The starting design is a 64-residue helical minibinder set against the PH domain of human 1-phosphatidylinositol 4,5-bisphosphate phosphodiesterase delta-3.

Target sequence: RAMLRGSRLRKIRSRTWHKERLYRLQEDGLSVWFQRRIPRAPSQHIFFVQHIEAVREGHQSEGLRRFGGAFAPARCLTIAFKGRRKNLDLAAPTAEEAQRWVRGLTKLRA

Starting binder: MSRSEEMLEDFLSEARKDPDVSPENVRRAERLAALIRKLAPFFPSDEAMIEEVDMLFEYFLDPY

Modelled complex:
Amino acid sequence: RAMLRGSRLRKIRSRTWHKERLYRLQEDGLSVWFQRRIPRAPSQHIFFVQHIEAVREGHQSEGLRRFGGAFAPARCLTIAFKGRRKNLDLAAPTAEEAQRWVRGLTKLRA
Amino acid sequence: MSRSEEMLEDFLSEARKDPDVSPENVRRAERLAALIRKLAPFFPSDEAMIEEVDMLFEYFLDPY
């Protein structure tokens, strides 16, 4: 599946920080691996599907409303996590790719 | 303000608000930022300074 091959999604974190990172759904469907510039412990390169509270398309987070203006809403998504962990704000290269992630993660977390 | 200095100010400002960034890592990043600023005249280009600022962010201020 395309998510298993991985996607280059732009992580949006501040006014000046938005960086392309590879995100790849793991074969077990339970976690997403993500690229970091600096290699870290394996547990720091994944997030678990079970920890996802919601996946929202468009500019639906404070971060994307503040910093996502360069990216069309259809290309954007937010992964909200359970607990106090900060949202993950992303822009895909195309609206179709963004929709694949939104729908795929929404189904898998259910 | 140069691009590198803009980025450094932005990164530290956002990190101070970020619940996932420990206060210890903010303090470490601020000390390193002060050093990078002192060394600013000695970088061969703003792009070289941007690289150091980006490494600071990646190492201390981007937990996820």
């Amino acid at each position: 599946r395309a998510m298993l091959r991985g996607s280059r999604l732009r992580k949006i974190r501040s006014r000046t920080w938005h960086k392309e990172r590879l995100y790849r759904l793991q074969e077990d469907g339970l976690s997403v691996w993500f690229q970091r510039r600096i290699p870290r412990a394996p547990s720091q390169h994944i997030f678990f599907v079970q920890h996802i509270e919601a996946v929202r398309e468009g500019h639906q987070s404070e971060g994307l409303r503040r910093f996502g203006g360069a990216f069309a809403p259809a290309r954007c998504l937010t992964i909200a996590f359970k607990g106090r962990r900060k949202n993950l704000d992303l822009a895909a290269p195309t609206a179709e790719e963004a929709q694949r992630w939104v729908r795929g993660l929404t189904k898998l977390r259910a | 303000m140069s691009r590198s200095e803009e980025m450094l100010e932005d990164f530290l400002s956002e990190a101070r608000k970020d619940p996932d960034v420990s206060p210890e890592n903010v303090r470490r990043a601020e000390r390193l930022a002060a050093l990078i600023r002192k060394l600013a005249p000695f970088f061969p280009s703003d792009e070289a300074m941007i690289e150091e600022v980006d490494m600071l962010f990646e190492y201390f201020l981007d937990p996820y």

The binder's first helix lies along target residues Ser14 to Trp17. Its third helix meets target Trp17, Lys19, Arg21 and the loop from Arg36 to Arg40, and its tail reaches target Lys11 and Arg85. All structures here are computed, and each effect on binding is a model's judgment of the predicted interface, not a measurement. Each mutant is made from the best design so far, the incumbent, and compared with it.

The first mutant carries Phe57→Met and Tyr59→Glu in the third helix. Phe57 rests against target Arg13 and Trp17, while Tyr59 touches target Ile38 and has a backbone hydrogen bond with Arg40. The mutant is expected to be a weaker binder. It cannot be placed reliably on the target, so lost aromatic packing is only a possible explanation.

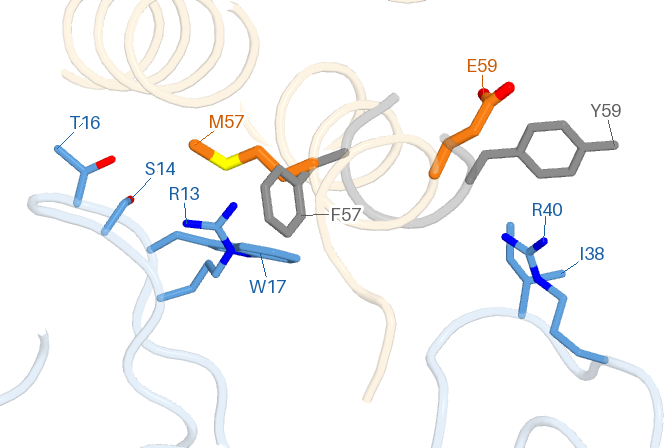
Phe57→Met and Tyr59→Glu near target Arg13, Trp17, Ile38 and Arg40, with old side chains gray, new ones orange and target residues blue. These views use one predicted model apiece and draw its polar contacts as dashes; the discussion ignores those that don't recur across predictions.

Met55→Ala and Phe57→Tyr alter the same helix, where Met55 lies against target Arg37 and Ile38 and Phe57 against Arg13 and Trp17. Again a weaker binder is expected. Its position is uncertain, and the cost could lie in alanine's smaller surface, tyrosine's added hydroxyl or both.

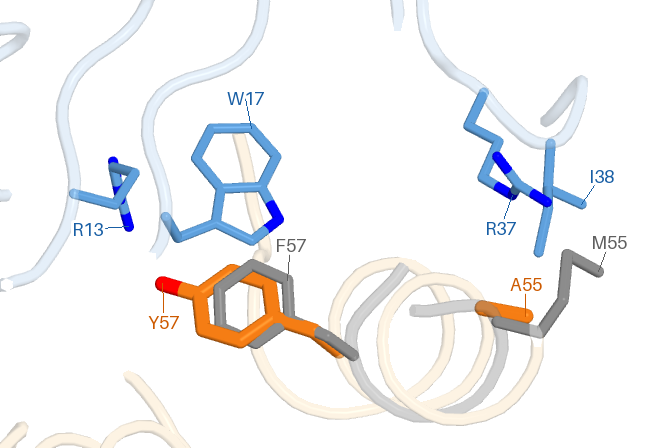
Met55→Ala and Phe57→Tyr beside target Arg13, Trp17, Arg37 and Ile38.

Phe11→Ala changes a first-helix residue touching target Trp17, and Met55→Trp changes the contact with target Arg37 and Ile38. The pair is expected to make a weaker binder. No dependable pose emerges to show whether removing one ring or accommodating another is the difficulty.

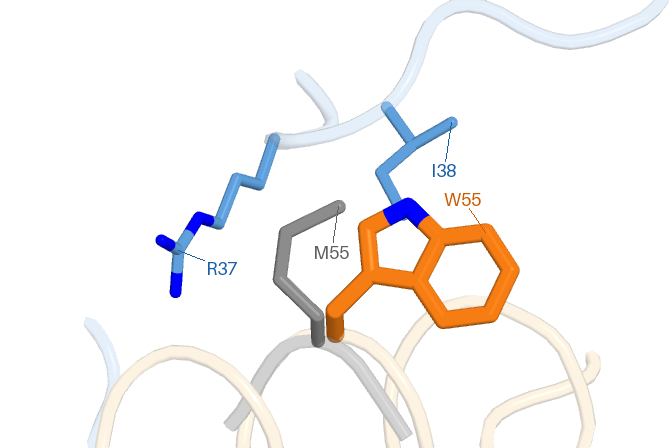
Met55→Trp beside target Arg37 and Ile38.

In the tail, Leu61→Asp comes with Tyr64→Met. Leu61 has a backbone hydrogen bond with target Arg13; Tyr64 has one with target Lys11 and leans on Arg85. The mutant is expected to be a comparable binder, and the incumbent stays. Asp61 forms salt bridges with target Lys11, Arg13 and Arg36, but Met64 only grazes Arg85 and Lys86. Contacts also shift elsewhere, so gains and losses may cancel.

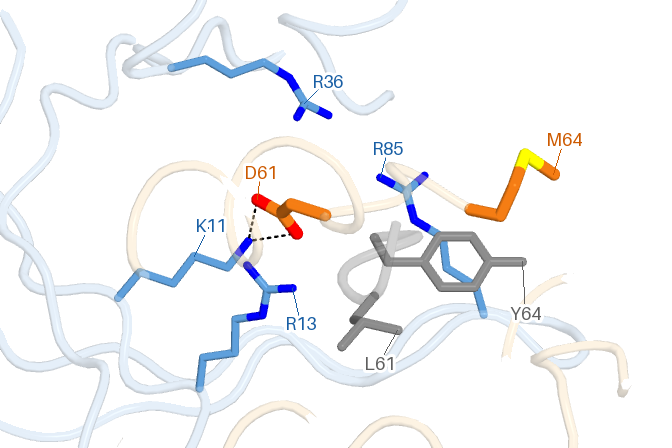
Leu61→Asp and Tyr64→Met near target Lys11, Arg13, Arg36 and Arg85, with the old binder laid onto the new pose.

Arg3→Lys and Pro63→Asp sit at opposite ends of the binder. Arg3 touches target Thr16, and Pro63 has a backbone hydrogen bond with target Arg36. This mutant is expected to be a much stronger binder and becomes the incumbent, carrying both edits forward. Lys3 has no lasting target contact. Asp63 forms salt bridges with target Lys11, Arg13 and Lys86 and backbone hydrogen bonds with Lys11 and Arg21. Meanwhile, binder Glu14 switches from target Arg66 to Arg13, and binder Asp54 gains a hydrogen bond to target Trp17. A carboxylate settling among positive charges is the likeliest reason, though the edits are not tested separately.

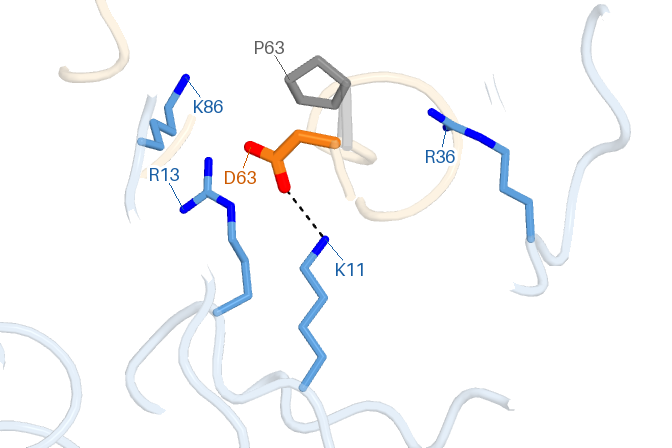
Pro63→Asp among target Lys11, Arg13, Arg36 and Lys86.

Next come Asp18→Glu and Glu58→Leu. Asp18, in a binder loop, pairs with target Arg13 and Lys86. Glu58, in the third helix, pairs with target Lys19 and Arg21 and lies against Trp17, Arg37 and Ile38. A much weaker binder is expected, with no trustworthy placement. Leucine cannot form salt bridges, which is a plausible cause, although the longer acid at position 18 may contribute.

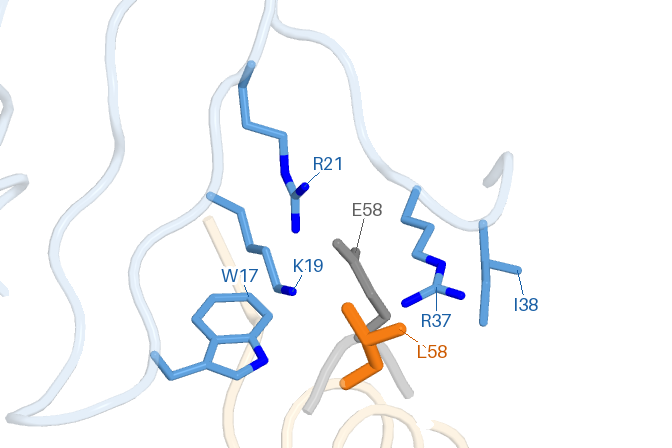
Glu58→Leu with target Trp17, Lys19, Arg21, Arg37 and Ile38.

Met55→Leu changes the residue against target Arg37 and Ile38, while Asp63→Pro replaces the acid paired with target Lys11, Arg13 and Lys86. The result is expected to be a weaker binder. Leu55 reaches only Arg37, and Pro63 returns to its backbone bond with target Arg36. Since binder Lys3 is still present, this supports a role for Asp63 in the earlier gain, though Leu55 clouds the comparison.

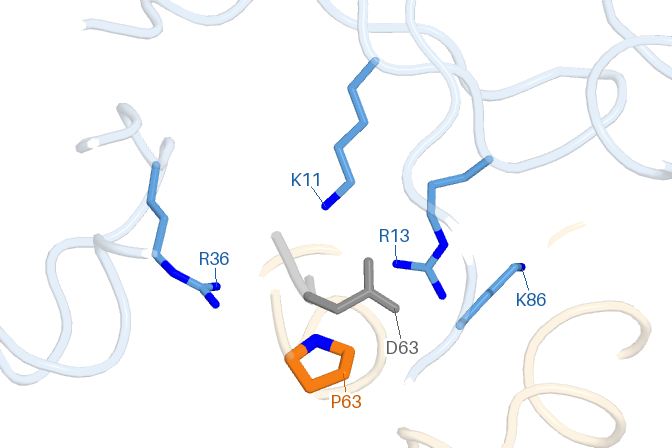
Asp63→Pro among target Lys11, Arg13, Arg36 and Lys86.

Asp54→Asn and Phe57→Trp both border target Trp17. Phe57 rests on it, while Asp54 hydrogen-bonds to it and pairs with target Lys19 and Arg37. This mutant is expected to be a weaker binder. Trp57 spreads over target Arg13, Ser14 and Trp17, but Asn54 only brushes Trp17 and Lys19, and binder Asp63 loses its bridge to Arg13. Broader packing apparently does not repay the lost charge pairing.

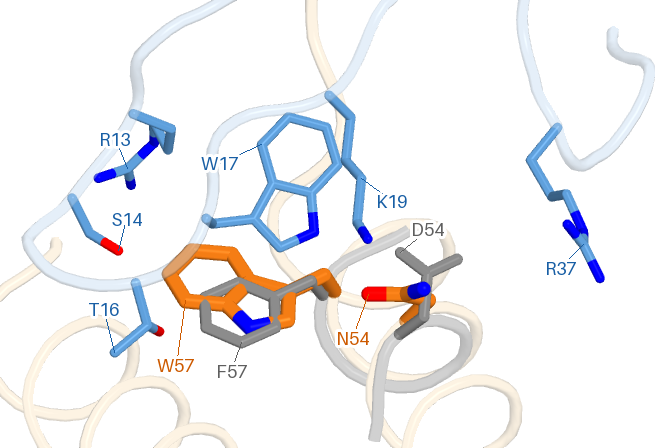
Asp54→Asn and Phe57→Trp near target Arg13, Ser14, Trp17, Lys19 and Arg37.

Asp10→Thr is joined by Asp54→Tyr. In the first helix, Asp10 hydrogen-bonds to target Ser14 and Thr16, including the Thr16 backbone; Asp54 engages target Trp17, Lys19 and Arg37. The expectation is a much weaker binder. No reliable pose is found, but removing an acid from each helix may loosen both polar attachments at once.

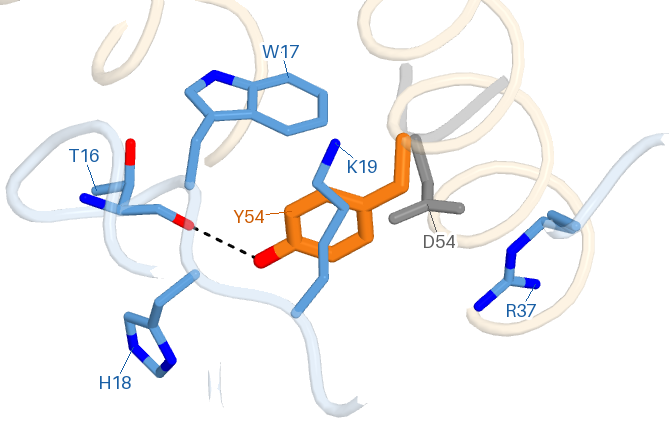
Asp54→Tyr near target Trp17, Lys19 and Arg37.

Glu51→Asp and Glu52→Ala are neighbors in the third helix. Glu51 forms a salt bridge with target Arg37, whereas Glu52 has no consistent target partner. The mutant is expected to be a stronger binder, and both edits pass into the new incumbent. Asp51 keeps the bridge and adds a backbone hydrogen bond with Arg37, while Ala52 stays out of the interface. The shorter acid may fit this loop better, or alanine may help by stabilizing the helix.

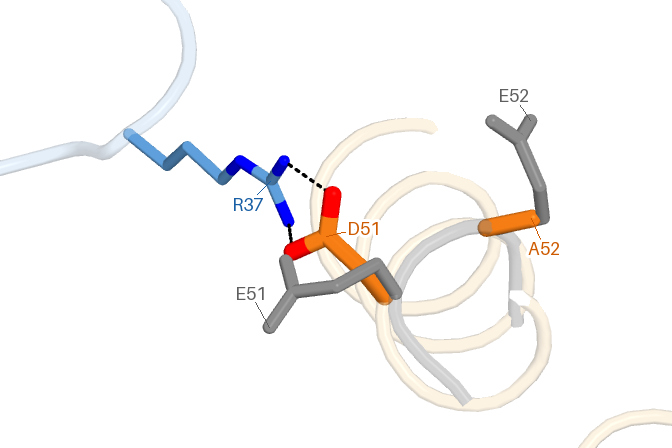
Glu51→Asp and Glu52→Ala beside target Arg37.

In the first helix, Glu6→Phe accompanies Asp10→Asn. Glu6 pairs with target Arg15 and touches Thr16, and Asp10 hydrogen-bonds to target Ser14 and Thr16. A much weaker binder is expected. Both new residues contact only Thr16, Phe6 by packing and Asn10 by a hydrogen bond. Asparagine nearly matches aspartate in shape, which suggests that charge and hydrogen-bond acceptors matter along this stretch, though either edit could dominate.

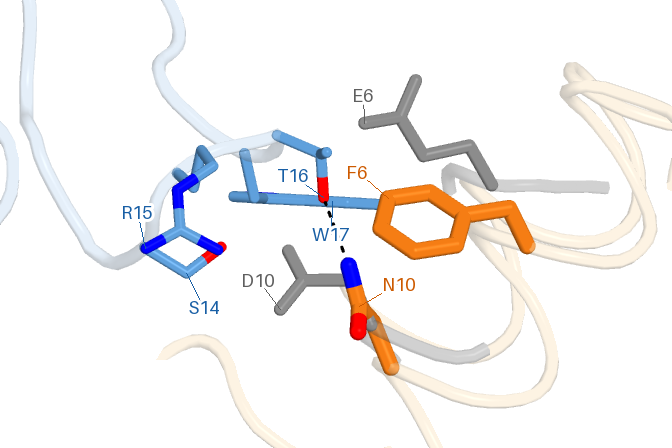
Glu6→Phe and Asp10→Asn along target Ser14, Arg15, Thr16 and Trp17.

Asp10→Lys and Phe57→Ile replace the acid bonded to target Ser14 and Thr16 and the ring against target Trp17. This too is expected to be a much weaker binder, and its placement is unresolved. Lysine cannot accept those hydrogen bonds and brings positive charge near target Arg15; isoleucine may also be a poor substitute for a flat ring.

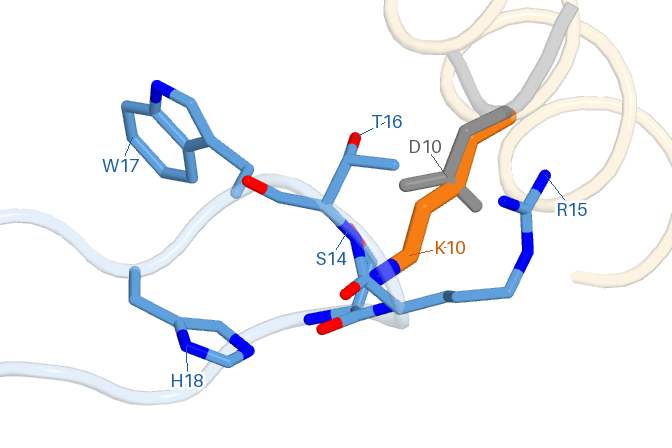
Asp10→Lys near target Ser14 to His18, with the mutant laid onto the earlier design's pose.

With Glu58→Leu and Tyr64→Phe, the third helix and tail change together. Glu58 bridges to target Lys19 and Arg21. In this incumbent, Tyr64 nestles among target Phe34, Phe47, Phe81, Arg85, Lys86 and Leu88, with backbone hydrogen bonds to Arg21 and Tyr23. The mutant is expected to be a much weaker binder. Leu58 still touches target Trp17 and Arg37 but forms no bridges, and binder Asp51 and Met55 lose hold of Arg37. Phe64 stays among the target's phenylalanines but leaves Lys86 and Leu88, its backbone bonding moving to Lys11. Both mutants containing Leu58 fare badly, pointing to the lost acid without excluding a role for the tyrosine hydroxyl.

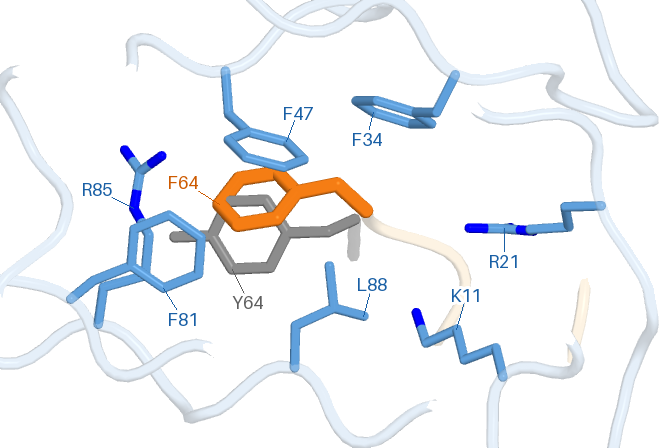
Tyr64→Phe with target Lys11, Arg21, Phe34, Phe47, Phe81, Arg85 and Leu88.

Glu6→Ser and Asp10→Ala put small side chains in place of the acids facing target Ser14, Arg15 and Thr16. They are expected to yield a much weaker binder, for which no convincing pose appears. Small replacements fare badly just as the phenylalanine and asparagine pair does, so missing carboxylates seem a better explanation than crowding.

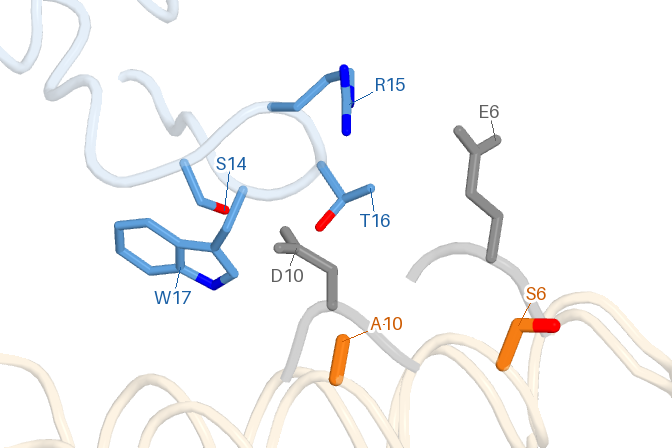
Glu6→Ser and Asp10→Ala along target Ser14 to Trp17.

Phe57→Val is paired with Leu61→Pro. Phe57 lies on target Trp17, and Leu61 now only skims target Lys11 and Arg13. The mutant is expected to be a much weaker binder. Val57 still touches Trp17 and adds contact with Arg13, which Pro61 just grazes, so local contacts explain little. Farther away, binder Met7 loses its packing with target Thr16, and binder Asp10 with target Arg15, suggesting that the binder has shifted.

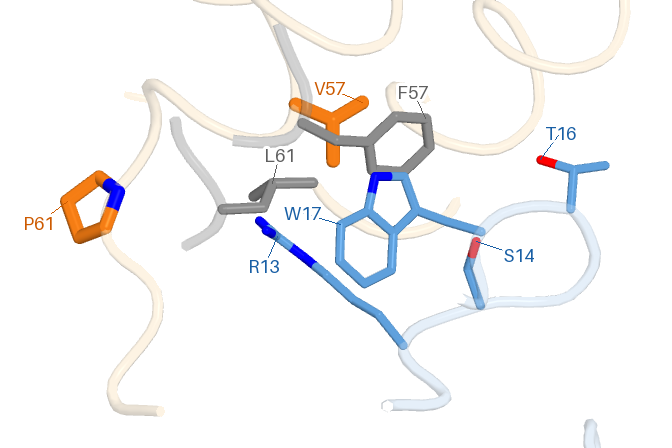
Phe57→Val and Leu61→Pro near target Arg13, Ser14, Thr16 and Trp17.

Lys3→Glu reverses a charge at the fringe of target Thr16, and Phe57→Arg replaces the ring on target Trp17. A much weaker binder is expected here. The model cannot place it with confidence, but arginine would trade a nonpolar surface for a positive charge near target Arg13, a plausible mismatch.

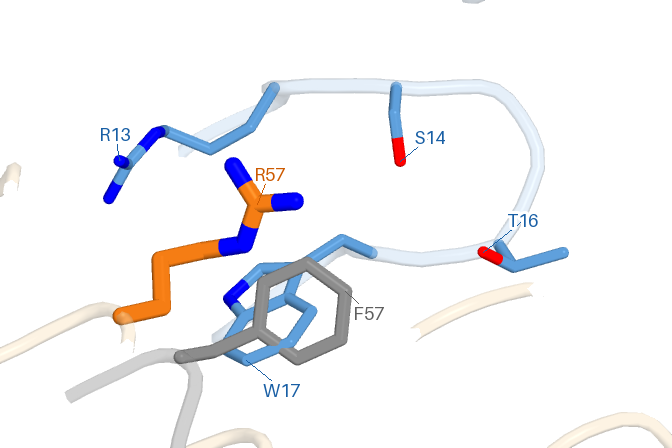
Phe57→Arg near target Arg13, Ser14, Thr16 and Trp17.

Glu14→Gln comes with Asp51→Glu. Glu14 pairs with target Arg13 and touches Ser14, while Asp51 holds target Arg37 through a salt bridge and a backbone hydrogen bond. This is expected to be a weaker binder. Gln14 exchanges its bridge for a hydrogen bond, Glu51 keeps only its bridge, and binder Glu58 loses its pairing with target Lys19. The result fits a preference for the shorter acid at 51, though neutralizing position 14 could also account for it.

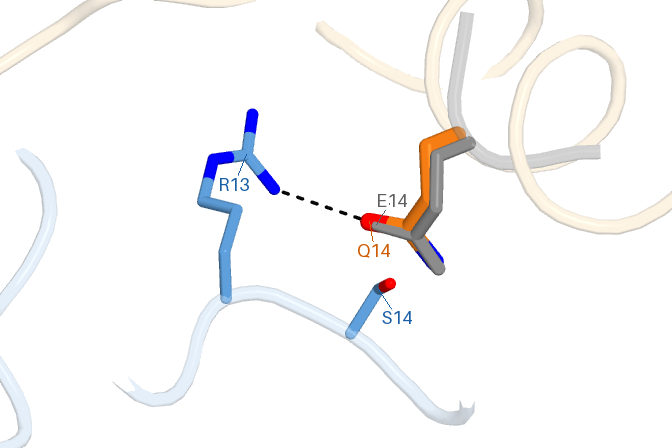
Glu14→Gln beside target Arg13 and Ser14.

Met7→Gln and Phe57→Leu change nonpolar residues resting on target Thr16 and Trp17, respectively. The mutant is expected to be a much weaker binder, with no settled pose. Poorer packing on these adjacent target residues is a reasonable guess, but the two effects cannot be separated.

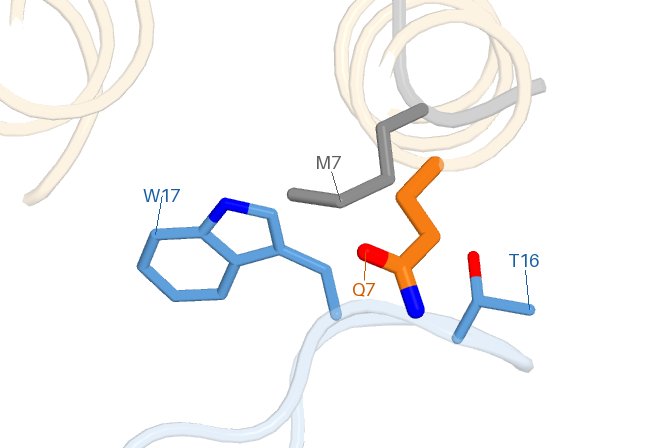
Met7→Gln beside target Thr16 and Trp17.

The best design overall carries Arg3→Lys, Glu51→Asp, Glu52→Ala and Pro63→Asp. Its interface is confidently predicted, and it is expected to be a much stronger binder than the starting design.

Final binder: MSKSEEMLEDFLSEARKDPDVSPENVRRAERLAALIRKLAPFFPSDEAMIDAVDMLFEYFLDDY

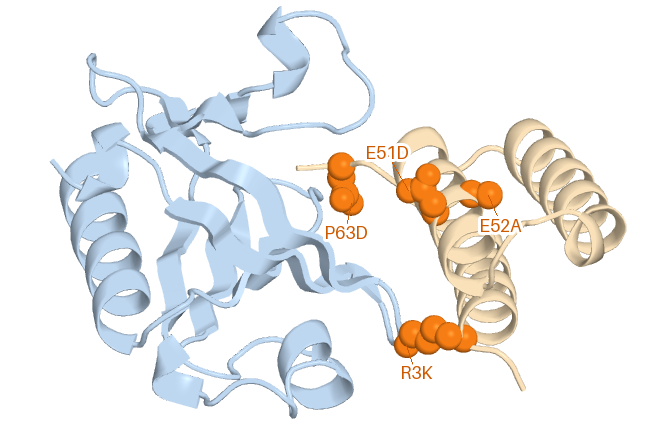
The whole final complex, with the target pale blue, the binder pale orange and side chains that differ from the start as orange spheres.

The predictions favor a binder that meets this target's lysines and arginines with well-placed acids. In the tail, they favor Asp63, facing target Lys11 and Arg13. In the third helix, they favor Asp51, Asp54 and Glu58, which between them engage target Lys19, Arg21 and Arg37. In the first helix, Glu6 and Glu14 pair with target Arg15 and Arg13, while Asp10 supplies a short carboxylate for target Ser14 and Thr16.

Among these charges, the favored packing uses binder Met55 against target Arg37 and Ile38, binder Phe57 against target Trp17, and binder Tyr64 among target Phe34, Phe47 and Phe81. Every mutant replacing Phe57 is predicted to be weaker, whether the substitute is aliphatic, charged or a larger aromatic.

Because edits always come in pairs, each preference is an inference, best supported where it recurs, as at binder positions 10 and 57. The predictions argue against neutralizing the interface acids, restoring proline at 63, or putting positive side chains next to target Arg13 and Arg15. They favor keeping the nonpolar contacts intact and placing carboxylates within reach of the target's basic side chains.